# Mutating a nanobody against an SLH domain-containing protein

The target is an SLH domain-containing protein from Gammaproteobacteria.

Target sequence: MKNKYAKAAVNAVLHFQNNSVNIVQSWQYAVREQFPNQIESQKKGCPKSAFLGLCEDGFVKGVPVGNYTRGTLNKSYAVKAVSILKANRNSSINSKQLWELVMDGESKTPNLQMDVVLALAESDLLNI

Starting nanobody, numbered sequentially rather than by an antibody scheme: EVQLVESGGGLVQAGGSLRLSCVASGIDLGKSISAWYRQPPGNERDWVATIGRKTSVSADSVKGRFTVSRDNAKNTLYLQMNSLEPEDTATYYCWDSAGDIWGQGTLVTVSS

All structures and effects on binding described here are computed predictions, not measurements.

## 1. K54I

For the binder carrying K54I in CDR2, predicted association with the target is favored over that of the starting design. Both lysine and isoleucine pack against target D104 and hydrogen-bond to it through the backbone. These contacts do not explain the gain, but they suggest that a positive charge is unnecessary here, even beside an aspartate. This variant becomes the current lead.

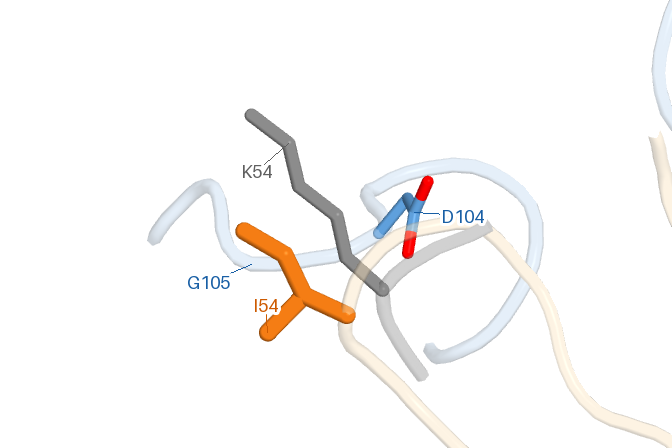
K54I beside target D104 and G105, with the old side chain in gray, the new one in orange and target residues in blue. In every panel, a dashed line is a polar contact in that particular model; only those that persist from model to model count as bonds in the text.

## 2. T55G

The CDR2 mutation T55G is predicted to weaken binding greatly. In the current lead, T55 packs against target E100 and D104, makes a backbone hydrogen bond to D104 and hydrogen-bonds to the backbone of G105. The glycine variant has no reliable modelled placement on the target. Removing the side chain probably costs packing and loosens the loop. T55 stays.

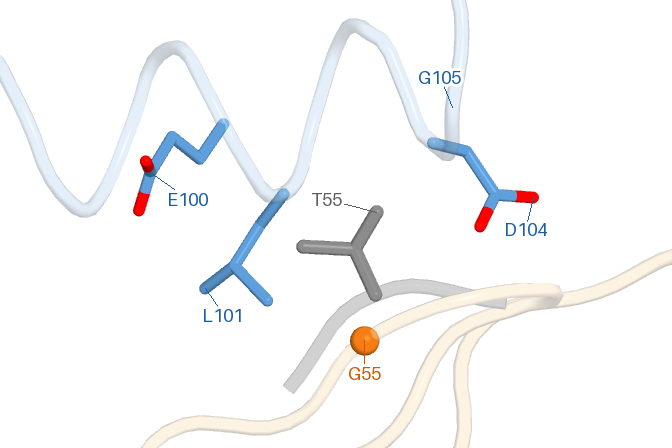
T55G with target E100, L101, D104 and G105.

## 3. T55H

T55H is a large predicted loss for binding. Again, the complex cannot be modelled with confidence. Threonine sits close against target E100, D104 and G105, where an imidazole ring may simply be too bulky. The current lead is unchanged.

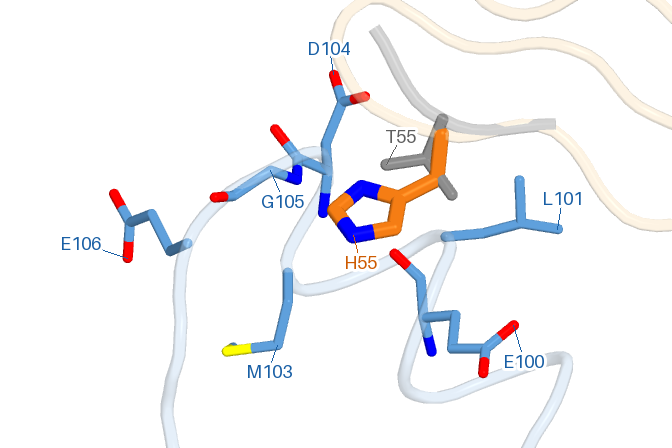
T55H laid onto the current lead's pose, near target E100, D104 and G105.

## 4. T55S

Once T55S is made, the binder is expected to grip the target more loosely than the current lead does. Serine preserves threonine's contacts and also touches target L101. Elsewhere, binder Y37 and W47 gain hydrogen bonds, while binder W102 loses its packing on target A87. The local contacts do not account for the decline, though they suggest that keeping the hydroxyl is not enough. The mutation is dropped.

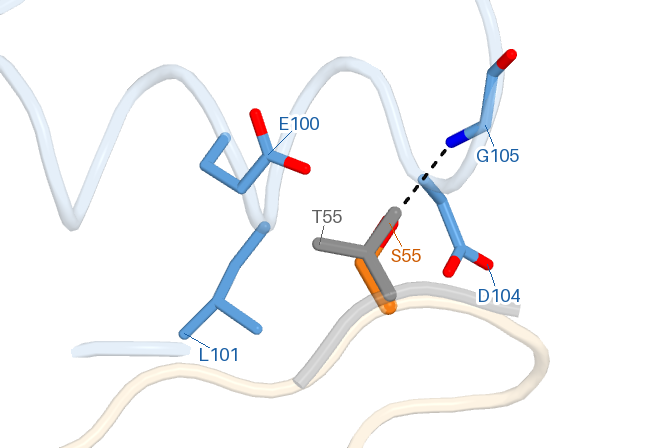
T55S with target E100, L101, D104 and G105.

## 5. S58I

With S58I in CDR2, modelled association is favored over that of the current lead. Before and after, the residue's only contact is a backbone hydrogen bond to target Q97. The benefit may therefore be indirect, with the β-branched isoleucine steadying the local backbone. The current lead now carries K54I and S58I.

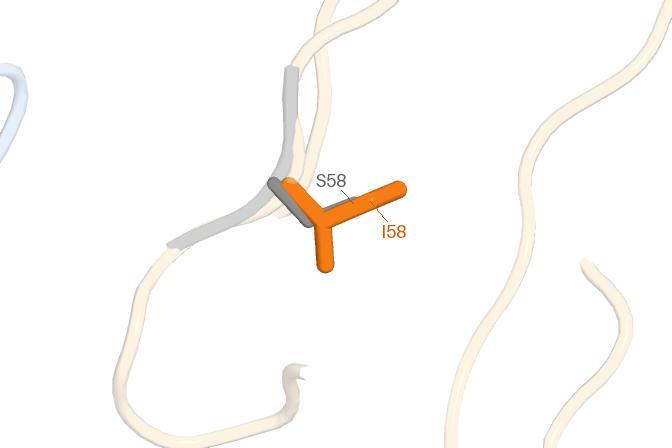
S58I, with no target residue near enough to be drawn.

## 6. G52L

The CDR2 mutation G52L sharply weakens predicted binding. Glycine only grazes target L101 and D104, whereas leucine packs against both and against I84. However, the binder shifts position. It gains contacts with target S83 and A87, but its framework residues lose packing: Y37 on target N88, and W47 on S92 and I93. Leucine seems to need more room than the original fit allows, so G52 is retained.

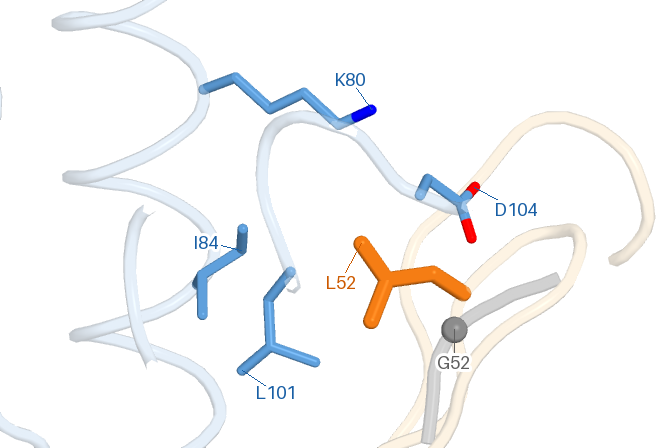
G52L with target K80, I84, L101 and D104.

## 7. V57S

V57S, also in CDR2, is a major loss for computed binding. Valine packs against target Q97 and L101, both helical residues, while the serine variant yields no dependable pose. A small polar group is probably a poor substitute for valine's methyl groups against a leucine. V57 stays.

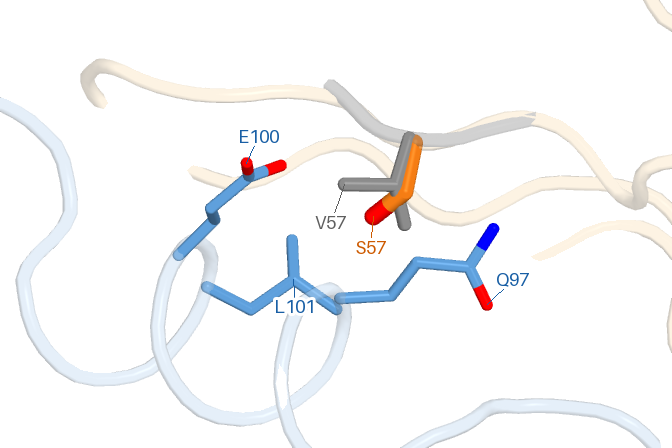
V57S superimposed on the current lead's pose, beside target Q97, E100 and L101.

## 8. I33L

Once I33L is made in CDR1, the predicted grip is far looser than that of the current lead. Both isomers pack on target I84, but the variant loses the contact between binder W102 and target A87. That alone hardly explains so large an effect. Isoleucine's shape may matter in a way that equal hydrophobicity cannot replace, and I33 is kept.

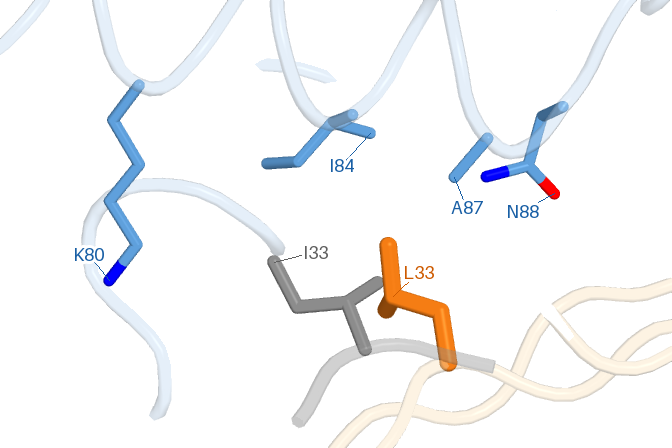
I33L with target K80, I84, A87 and N88.

## 9. V57G

For the binder carrying V57G, predicted association is strongly disfavored relative to the current lead. The side chain that packs on target Q97 and L101 is gone, and no trustworthy pose emerges. Together with V57S, this suggests that the position needs nonpolar bulk. The variant is set aside.

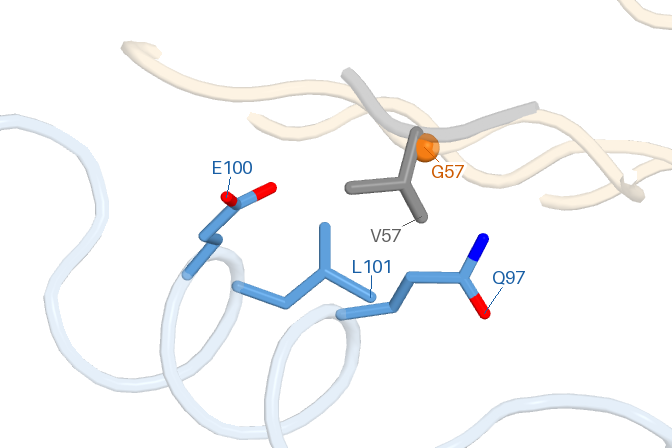
V57G laid onto the current lead's pose, beside target Q97, E100 and L101.

## 10. R53L

The CDR2 mutation R53L is predicted to weaken binding. R53 forms a salt bridge with target D104 in the starting design, but only a backbone hydrogen bond in the current lead. Leucine keeps that bond, and binder I54 gains packing on target G105. The contacts leave the loss unexplained, although arginine may still provide longer-range attraction to the acidic D104. R53 remains.

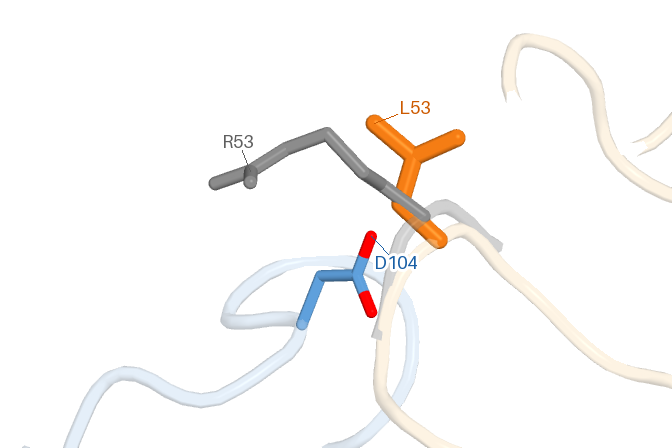
R53L beside target D104.

## 11. A59P

A59P, in CDR2, is a large computed loss for binding. Alanine and proline both merely brush target S92 and Q97. The differences appear further along the loop, where binder I54 loses its packing on target D104 and T55 loses a hydrogen bond to it. Proline restricts the backbone and lacks an amide hydrogen, so it may distort CDR2. It is not carried forward.

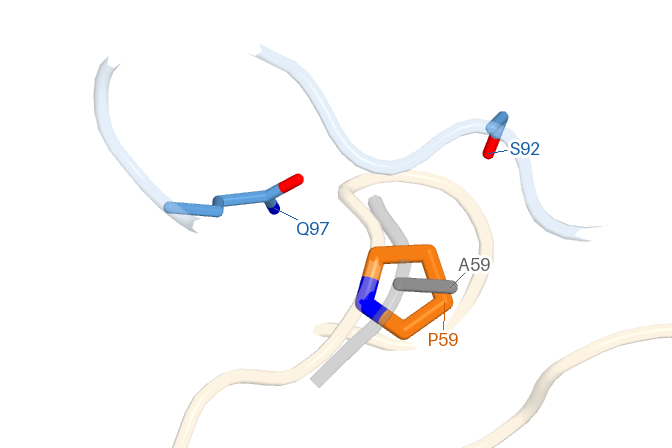
A59P with target S92 and Q97.

## 12. I58Y

Once I58Y is made, the binder is expected to hold the target much more loosely than the current lead does. The backbone hydrogen bond to target Q97 persists. Binder Y37 and T50 gain hydrogen bonds to target R89 and N88, respectively, but binder Y37 and W102 both lose packing on A87. The large ring may unsettle the fit indirectly, at a cost the new bonds do not repay. I58 stays.

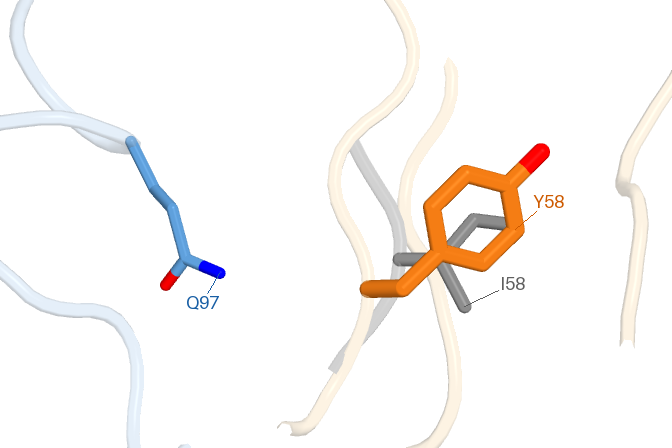
I58Y beside target Q97.

## 13. R53Y

With R53Y, modelled association is heavily disfavored relative to the current lead. Tyrosine keeps the backbone hydrogen bond to target D104. As with I58Y, hydrogen bonds to target R89 and N88 appear, while binder W102 loses contact with A87. Both replacements of R53 remove a positive charge, which may contribute, but the contacts do not clearly show why tyrosine costs more. Arginine is retained.

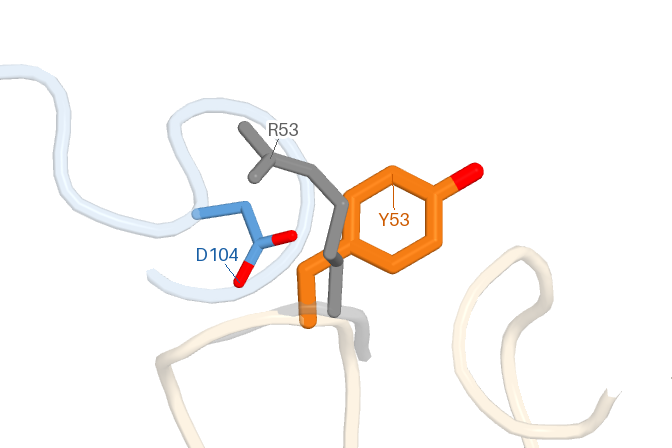
R53Y beside target D104.

## 14. I33R

The CDR1 mutation I33R weakens predicted binding. Arginine still packs on target I84 and adds a hydrogen bond to S83, while binder T50 gains one to target N88. Yet binder W102 again loses its packing on target A87. Neither replacement of I33 preserves that contact, so isoleucine may help seat this part of the binder. The current lead stands.

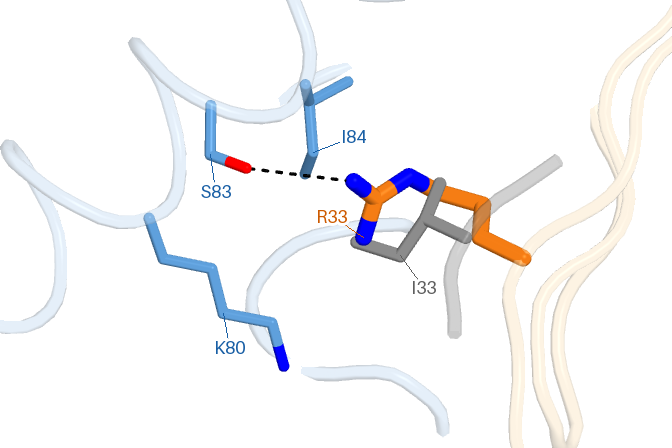
I33R with target K80, S83 and I84.

## 15. T50M

T50M, in CDR2, is a predicted gain for binding. In the current lead, threonine packs only on target L101, whereas methionine reaches I84, I93 and L101. Its long, flexible, nonpolar side chain appears well suited to this hydrophobic patch.

The surrounding contacts also adjust. Binder D46 and W47 form hydrogen bonds to target S92, with W47 giving up its packing there, and binder V57 and I58 lose their contacts with target Q97. The exchange appears worthwhile, and this variant becomes the current lead.

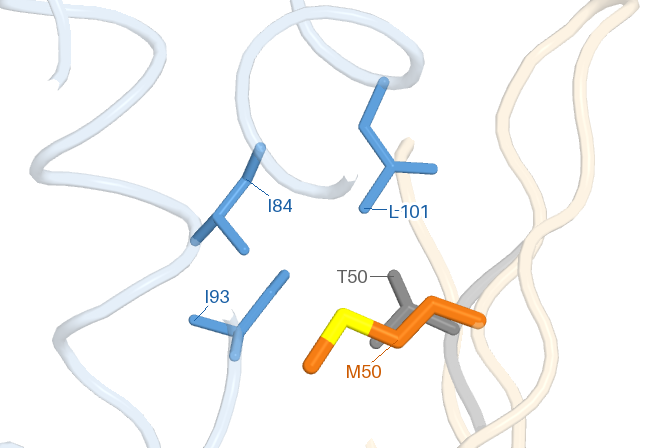
T50M with target I84, I93 and L101.

## 16. T55A

Once T55A is made, the binder is predicted to grip about as tightly as the current lead does. Alanine keeps the packing on target E100 and D104 and the backbone hydrogen bond to D104, but loses the bond to G105. Binder I54 gains packing on target G105, and V57 regains it on Q97. With M50 present, at least, the hydroxyl seems dispensable and a methyl group sufficient. With no clear gain, T55 stays.

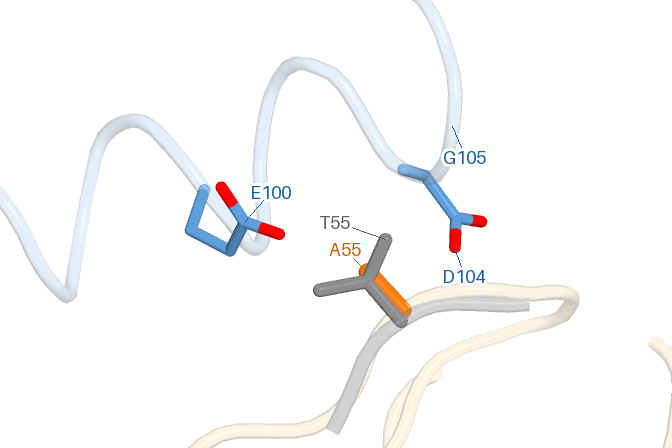
T55A with target E100, D104 and G105.

## The final design

The best design carries T50M, K54I and S58I. Its interface is modelled with confidence, and its predicted binding is far better than that of the starting nanobody.

Final sequence: EVQLVESGGGLVQAGGSLRLSCVASGIDLGKSISAWYRQPPGNERDWVAMIGRITSVIADSVKGRFTVSRDNAKNTLYLQMNSLEPEDTATYYCWDSAGDIWGQGTLVTVSS

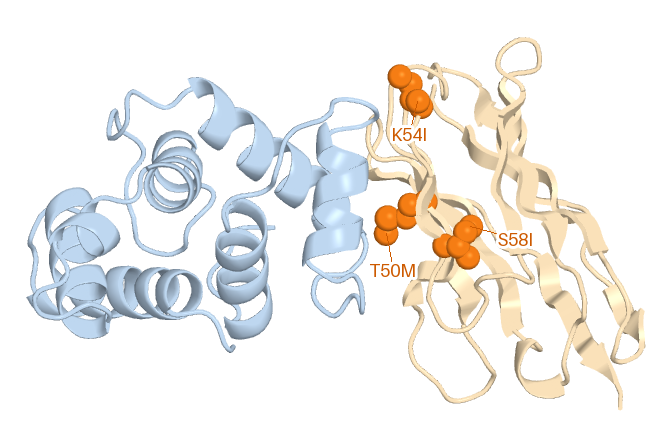
The final complex, with the target in pale blue, the binder in pale orange and the mutated side chains as orange spheres.

## What this target wants from a binder

The predictions favor nonpolar packing against target I84, I93 and L101. Binder M50 spans all three, supported by I33 and W95 on I84, W47 on I93 and V57 on L101. Binder Y37, W95 and W102 cover target A87, while R45, D46 and W47 supply hydrogen bonds to target loop residues N88 and S92.

Binder residues 53 to 55 hold target D104 through backbone hydrogen bonds and packing. The preferred side chains are arginine at 53, isoleucine at 54 and a compact threonine or alanine at 55. Isoleucine is also favored at 58, probably indirectly.

The models argue against leucine at 52, glycine, histidine or serine at 55, shrinking V57, tyrosine at 58, proline at 59, and the tested replacements of I33 and R53. Extra hydrogen bonds are no guarantee of improvement: several variants gain them, lose packing on target A87 and are predicted to bind less well.